A Minibinder Against a Paraclostridium Acetyltransferase Family Protein

The surface covered by the binder was a short helix and the acidic loop leading into it, on an acetyltransferase family protein from Paraclostridium. The helix displayed an isoleucine and two tyrosines among charged side chains. All structures and binding effects described here came from calculation rather than experiment.

The target sequence: MLITDRLAIRNLTIDDLDILYEYRNNKECSKYQRWEDTSKIYIEYLIDKEKYKIFGVDTGNFAIVNKTSNVIVGDIFFSIKDKTITLGYTIAPKYQRKGYAFEILSEVLLYIDKSFQDYETVALVDPLNEPSIKLLEKLEFVREEYIEKLKSFLYVKV

The starting 65-residue minibinder: SLDGLTDAEREVAEQVIQAAPEGDTPRARSLLEKLGNMLRARGVSPEAVKRYLFEVFRRAEEARQ

The predicted pose of the binder on its target:
Amino acid sequence: MLITDRLAIRNLTIDDLDILYEYRNNKECSKYQRWEDTSKIYIEYLIDKEKYKIFGVDTGNFAIVNKTSNVIVGDIFFSIKDKTITLGYTIAPKYQRKGYAFEILSEVLLYIDKSFQDYETVALVDPLNEPSIKLLEKLEFVREEYIEKLKSFLYVKV
Amino acid sequence: SLDGLTDAEREVAEQVIQAAPEGDTPRARSLLEKLGNMLRARGVSPEAVKRYLFEVFRRAEEARQ
Repeated sequence: MLITDRLAIRNLTIDDLDILYEYRNNKECSKYQRWEDTSKIYIEYLIDKEKYKIFGVDTGNFAIVNKTSNVIVGDIFFSIKDKTITLGYTIAPKYQRKGYAFEILSEVLLYIDKSFQDYETVALVDPLNEPSIKLLEKLEFVREEYIEKLKSFLYVKV
Repeated sequence: SLDGLTDAEREVAEQVIQAAPEGDTPRARSLLEKLGNMLRARGVSPEAVKRYLFEVFRRAEEARQ
């Protein structure tokens, strides 16, 4: 289990449904995300398909939680394909500006360094998403290119 | 599994799956709602309706690749 000073990563559960639905339909939170379907039934499906996945093994979505209260504060996407790890993340609006994204992603990157030899880690970010760009650069990701099909910058960390 | 669907319901489910690569989310949602209503109209339990819709979501995601 991945744990930080304040946070933990665990599987999504049905108890996360209402909070997930709320922030995935929040206009500012969804603005730069690639969520095509944010209906409650689709989010129930997402929880169902992700609930038994193993972090660091399976490609999927996981909960970022307050480690004391077990309340979801955001989610992280982790994908492993062809020696490339793809990360995506969201922190719910009411928990933003507390350093949570930096805290959890720093620990995820440390885990990746320990667990994956010769992998590159990438993130896709909307050029207008300045907070995420600043965060990725602080985490020592480097902008590699703009992918026209995805309308996104590709950030890479080796 | 979709084994318990009628032929009419399966046709609607296939339309959802075929629409997935085109990115027509509003159309796909309308078709999913139609499928859900067809299932409820013949008395399929709420839990079984959900399981059929989940299988359609899974197949739609496979079709998007």

The binder's third helix laid F54, F57 and R58 against the target helix, around I41, Y42 and Y45. Binder K50, E61 and R64 formed salt bridges with target E44, K49 and E36, respectively, while R29, on the binder's second helix, reached target D37. Each mutant carried replacements in the binder and was compared with the reference, the best design up to that point.

The first mutant, F54Q/F57Y, was computed to be strongly unfavorable. F54 had rested on target I41, E44, Y45 and D48, and F57 on I41, Y42 and Y45. With both positions more polar, no reliable binding mode emerged, perhaps because burying an amide and a hydroxyl is costly without hydrogen-bond partners.

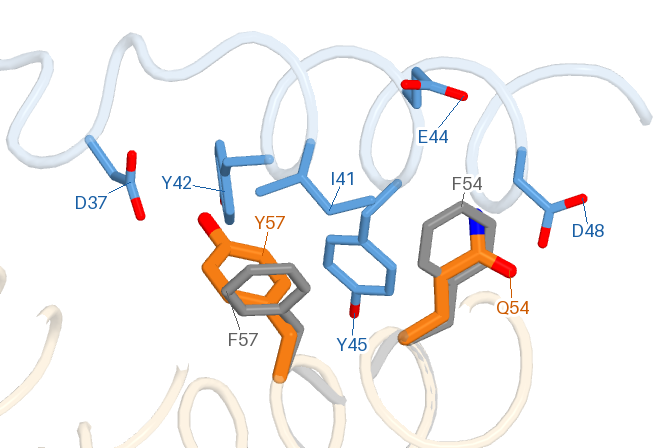
F54Q/F57Y is overlaid on the reference pose near target I41, Y42 and Y45, with old side chains gray, new ones orange and target residues blue. Dashes in these pictures mark polar contacts in a single prediction; the text goes by what most predictions agree on, which may be fewer bonds.

With R51K/R58Q, predicted binding was reduced. Binder position 51 made no lasting contact as either residue. R58 had leaned on target Y45 and formed a backbone hydrogen bond with it, whereas glutamine only grazed it, making this the likelier source of the loss.

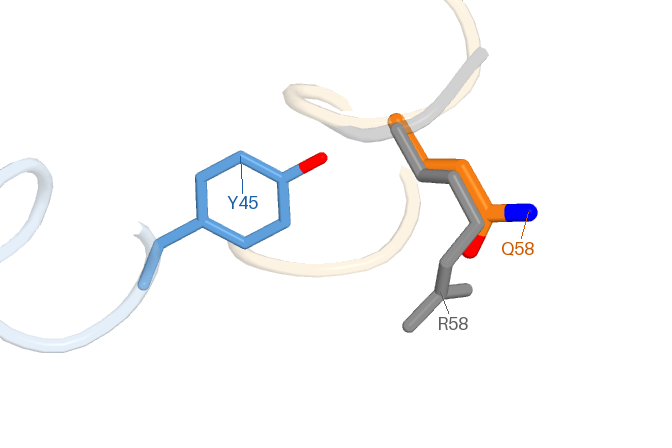
R58Q is shown beside target Y45.

R29M/E61N sharply reduced predicted binding, and the complex could not be placed with confidence. R29 had paired with target D37 and hydrogen-bonded to the E36 backbone. E61 had hydrogen-bonded to target Y42 and Y45 while pairing with K49. Neither methionine nor asparagine carries the charge those pairings need.

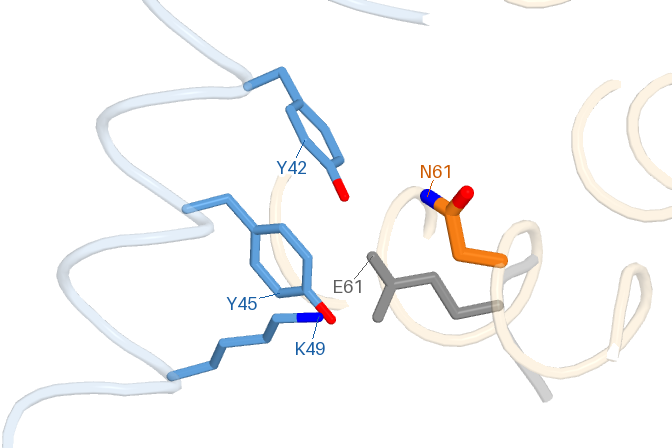
E61N is overlaid on the reference pose near target Y42, Y45 and K49.

R58V/E61L was also computed to be highly unfavorable, with no dependable pose. Valine has much less reach than the arginine that lay on target Y45, and leucine cannot accept hydrogen bonds from the tyrosines as glutamate did. Either could have contributed.

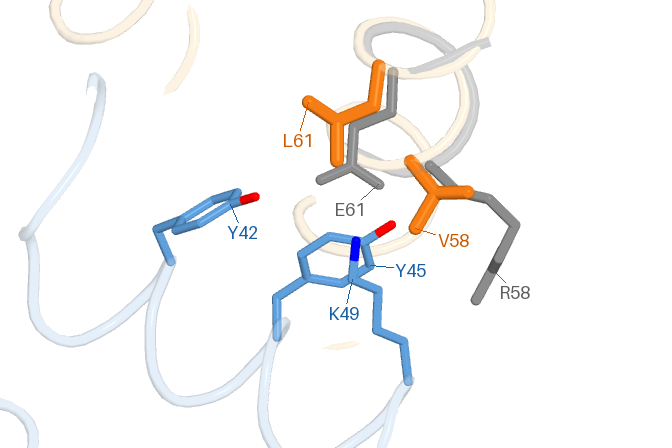
R58V/E61L is overlaid on the reference pose by target Y42, Y45 and K49.

For T25H/F54V, predicted binding fell steeply and the arrangement of the chains became uncertain. T25, on the second helix, had only brushed target E36. F54 had more to lose, since a small valine would probably leave much of the surface between target I41 and D48 uncovered.

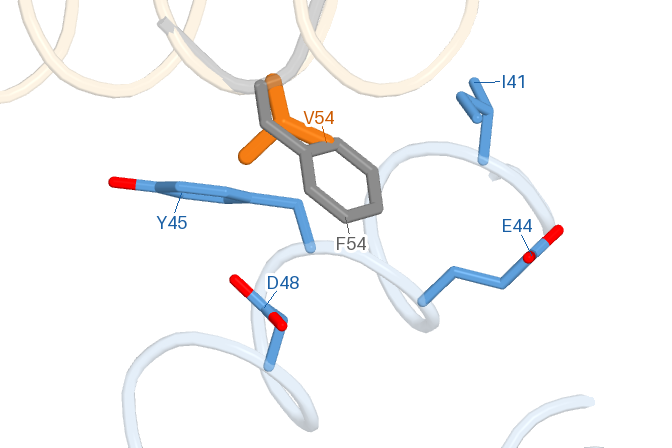
F54V is overlaid on the reference pose beside target I41, E44, Y45 and D48.

F57I/E61H was computed to be unfavorable. Isoleucine kept the phenylalanine's contacts with target I41, Y42 and Y45, but histidine found no stable partner, and binder K50 slipped off target I41. Losing the glutamate's hydrogen bonds and salt bridge seemed the main cost.

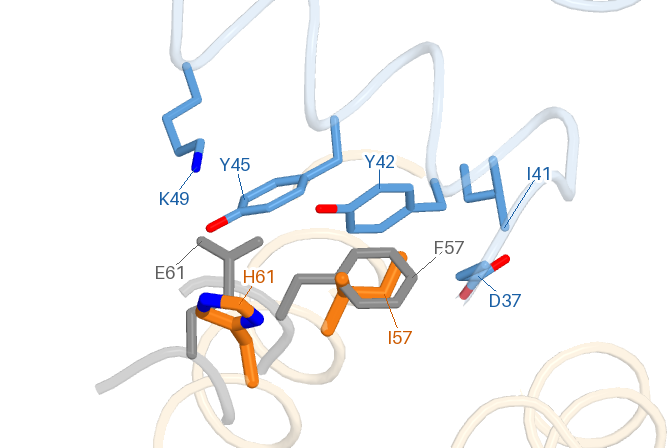
F57I/E61H is shown with target D37, I41, Y42, Y45 and K49.

Predicted binding was greatly reduced by F57M/E61Q, which gave no trustworthy pose. Glutamine is about the size of glutamate but cannot form its salt bridge with target K49. That hinted at a need for charge, although the flexible methionine replacing a ring against the tyrosines could also have mattered.

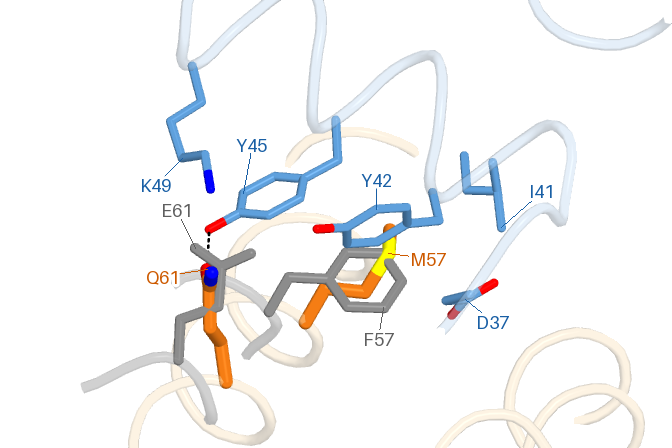
F57M/E61Q is shown with target D37, I41, Y42, Y45 and K49.

R29Q/F57L was computed to be favorable. Glutamine gave up the salt bridge to target D37 and the hydrogen bond to the E36 backbone, but hydrogen-bonded to D37 and stayed against it. Leucine retained target Y42 and Y45, though in this model neither it nor binder K50 rested on I41. Binder T25 now settled against target D37. The smaller side chains may have let the loop fit more snugly, but their contributions could not be separated. This mutant became the reference.

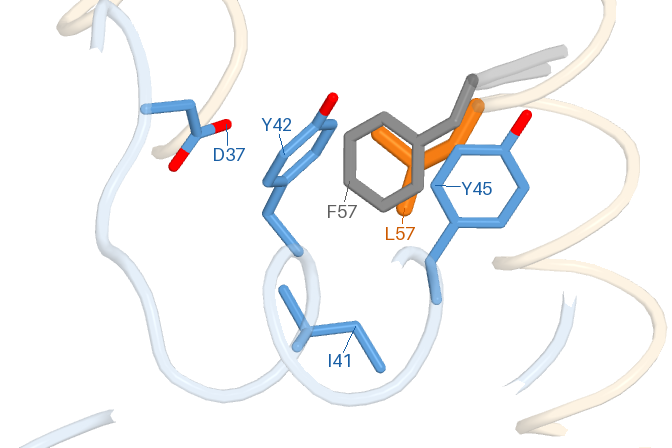
F57L is shown among target D37, I41, Y42 and Y45.

F54L/R58P reduced predicted binding severely, leaving no well-defined complex. It removed the ring lying along the target helix and the arginine touching target Y45. Proline also lacks a backbone amide hydrogen, so it may have distorted the binder's third helix.

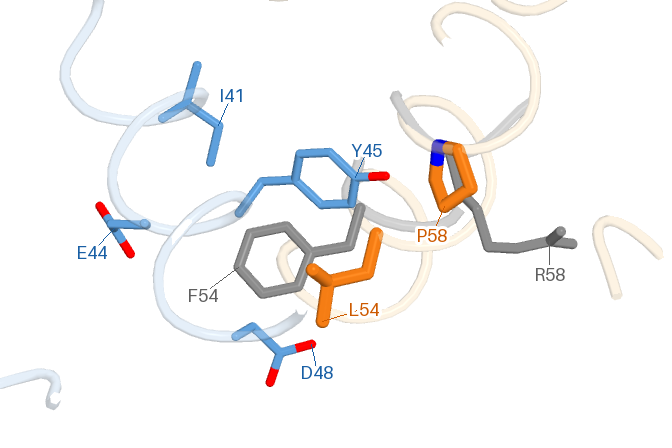
F54L/R58P is overlaid on the reference pose near target I41, E44, Y45 and D48.

With P21F/T25I, predicted binding was improved. Position 21, on the first helix, had no consistent target contact before or after. Threonine 25 had touched target D37, and isoleucine extended this to E36, plausibly by covering the nonpolar portions of both acidic residues. An indirect effect of F21 remained possible. Both replacements joined the reference, in which binder L57 also reached target I41.

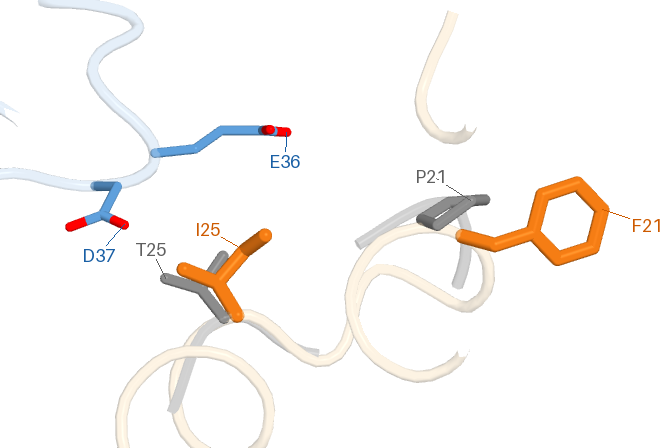
P21F/T25I is shown with target E36 and D37.

L57I/R58M was computed to be very unfavorable. The local contacts looked much the same, with isoleucine on target I41, Y42 and Y45 and methionine on Y45. Farther away, binder I25 and Q29 both lost hold of target D37. A shift of the whole binder could explain this, but its cause was unclear.

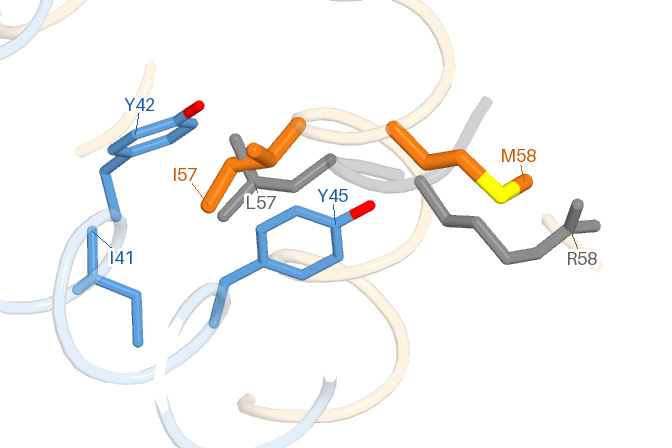
L57I/R58M is shown against target I41, Y42 and Y45.

A large reduction in predicted binding followed L32R/F54L. On the second helix, arginine kept L32's contact with target I41 and added a salt bridge to D37 and a hydrogen bond to S39. Binder K50 also gained packing against target E44. However, L54 fell short of target D48, binder I25 left D37, and binder E61 lost its hydrogen bonds to the tyrosines. The new interactions apparently did not repay the disrupted ones.

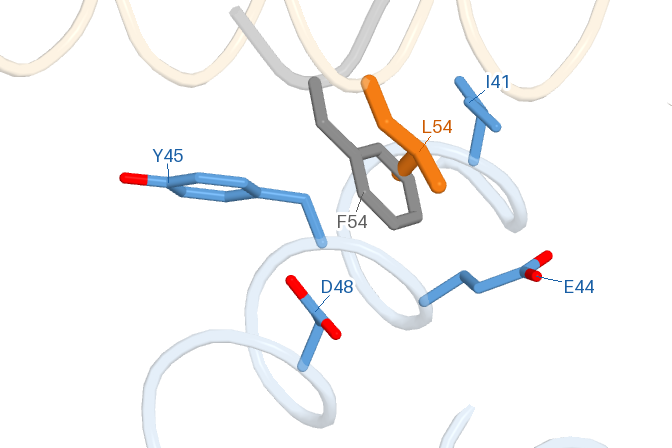
F54L is shown beside target I41, E44, Y45 and D48.

F54L/E61I was computed to be strongly unfavorable, and no convincing pose was found. It shrank the side chain covering the target helix and put a hydrocarbon where glutamate had engaged target Y42, Y45 and K49, probably weakening both packing and polar recognition.

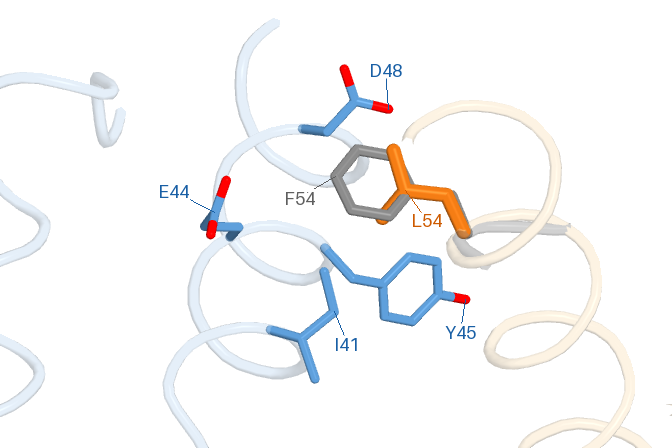
F54L/E61I is represented by F54L, overlaid on the reference pose near target I41, E44, Y45 and D48.

For L32Y/F54N, predicted binding was far lower, again without a reliable placement. Both original side chains had touched target I41. Tyrosine may have crowded it, while the short, polar asparagine was a poor substitute for a broad hydrophobic ring.

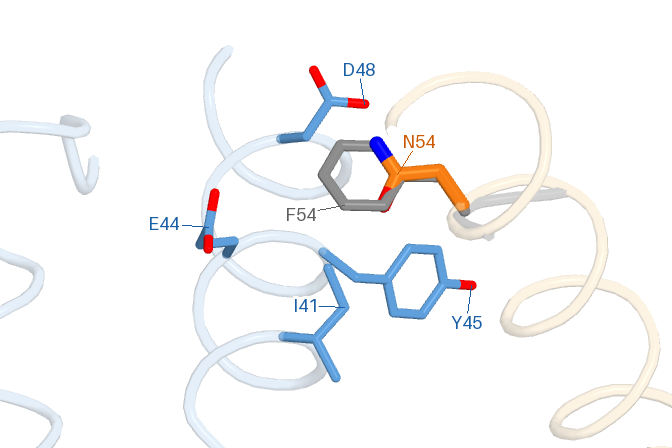
F54N is overlaid on the reference pose by target I41, E44, Y45 and D48.

F54M/R64K greatly reduced predicted binding. Lysine preserved the salt bridge to target E36, but methionine held only E44 and Y45, giving up I41 and D48. Binder L32 and L53 also came away from target I41, although K50 gained packing on E44. This suggested that the phenylalanine helped organize the hydrophobic cluster around I41.

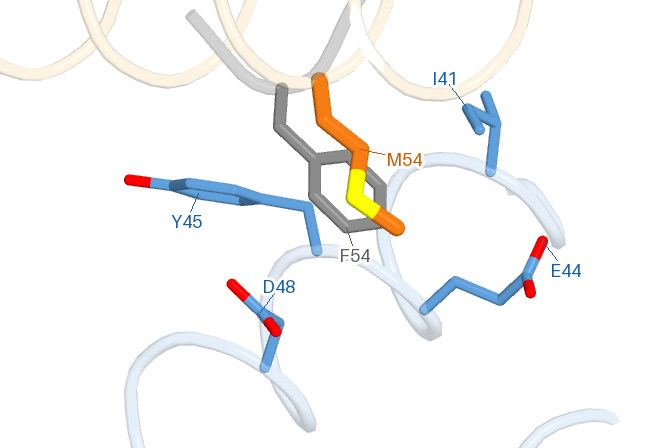
F54M is shown with target I41, E44, Y45 and D48.

Q29R/L32F proved highly unfavorable in the calculation. Arginine restored the salt bridge to target D37 at the expense of glutamine's hydrogen bond and packing, and F32 still touched target I41. Binder I25 lost target E36 and D37, and binder L53 lost I41. The bulkier pair may have pushed the surfaces apart.

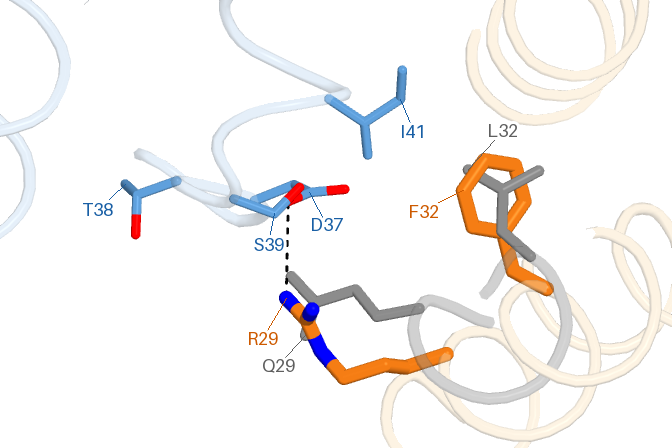
Q29R/L32F is shown near target D37, T38, S39 and I41.

Predicted binding dropped sharply with I25K/R64Y. Lysine might seem suited to an acidic loop, yet it merely skimmed target E36, where isoleucine had covered E36 and D37. Tyrosine lost the arginine's salt bridge to E36 and only grazed target R34. Binder Q29 also stopped packing on D37, so the grip on the loop appeared broadly loosened.

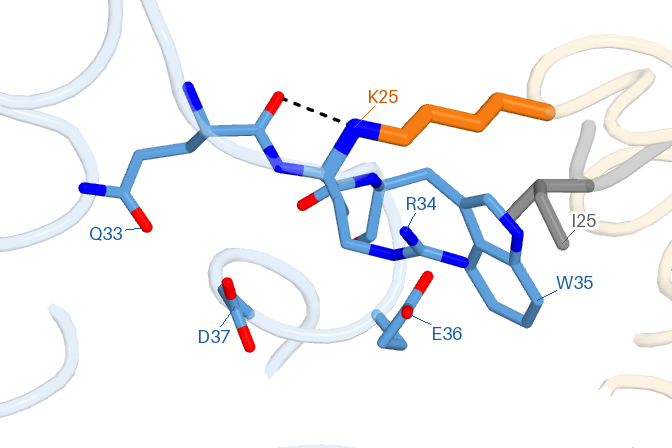
I25K is shown beside the target stretch from Q33 to D37.

F54N/R64Y was computed to be very unfavorable as well, with the binder's position unresolved. It removed both the ring on the target helix and the positive charge facing target E36, so neither loss could be singled out.

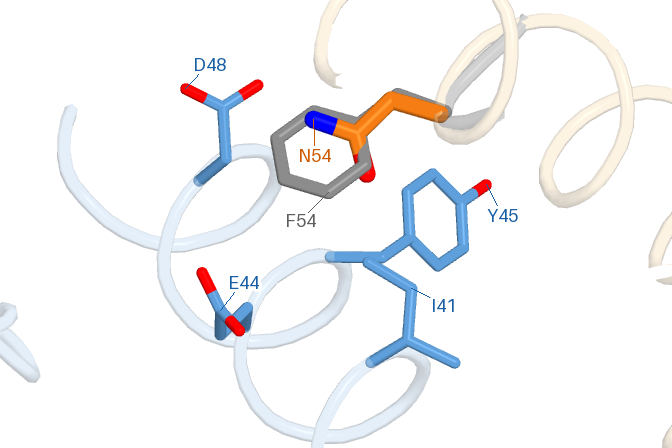
F54N is overlaid on the reference pose next to target I41, E44, Y45 and D48.

L32I/L57I left predicted binding essentially unchanged, and the reference was retained. I32 made only marginal contact with target I41, where leucine had packed, while I57 kept I41, Y42 and Y45. This apparent tolerance of isoleucine at 57 pointed toward R58M in the earlier L57I/R58M result, though it did not prove it.

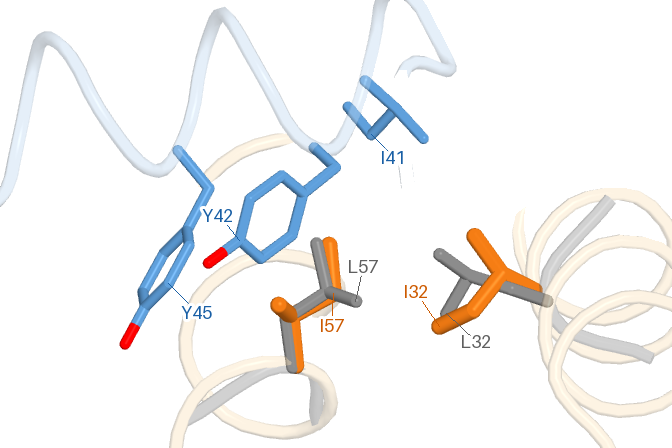
L32I/L57I is shown with target I41, Y42 and Y45.

The best design overall carried P21F/T25I/R29Q/F57L. Its predicted binding was greatly improved over the start, and its interface was modelled with confidence.

Its sequence: SLDGLTDAEREVAEQVIQAAFEGDIPRAQSLLEKLGNMLRARGVSPEAVKRYLFEVLRRAEEARQ

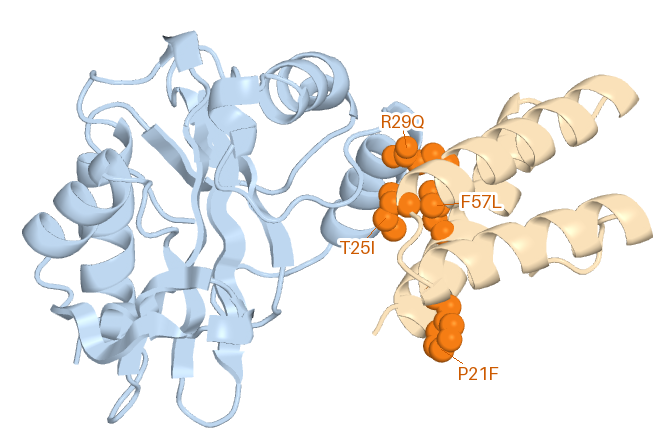
The final complex is shown with the target pale blue, the binder pale orange and side chains that differ from the start as orange spheres.

What the predictions favored on the target helix was a hydrophobic cluster around I41, Y42 and Y45. That meant phenylalanine at binder position 54, leucine or perhaps isoleucine at 57, and leucines at 32 and 53. Around the cluster, they favored R58 lying on target Y45 and glutamate at 61 to engage both tyrosines and target K49, with binder K50 paired to target E44. On the loop, they favored nonpolar I25 against target E36 and D37, neutral Q29 hydrogen-bonding to D37, and a positive charge at 64 facing E36.

Every mutant that replaced binder F54, R58 or E61 had reduced predicted binding, as did those with larger side chains at 32, so these were the changes to avoid. Because replacements always came in pairs, those preferences remained inferences. Adding positive charge near the acidic loop did not pay off in the models either, where keeping the close packing appeared to matter more than gaining a salt bridge.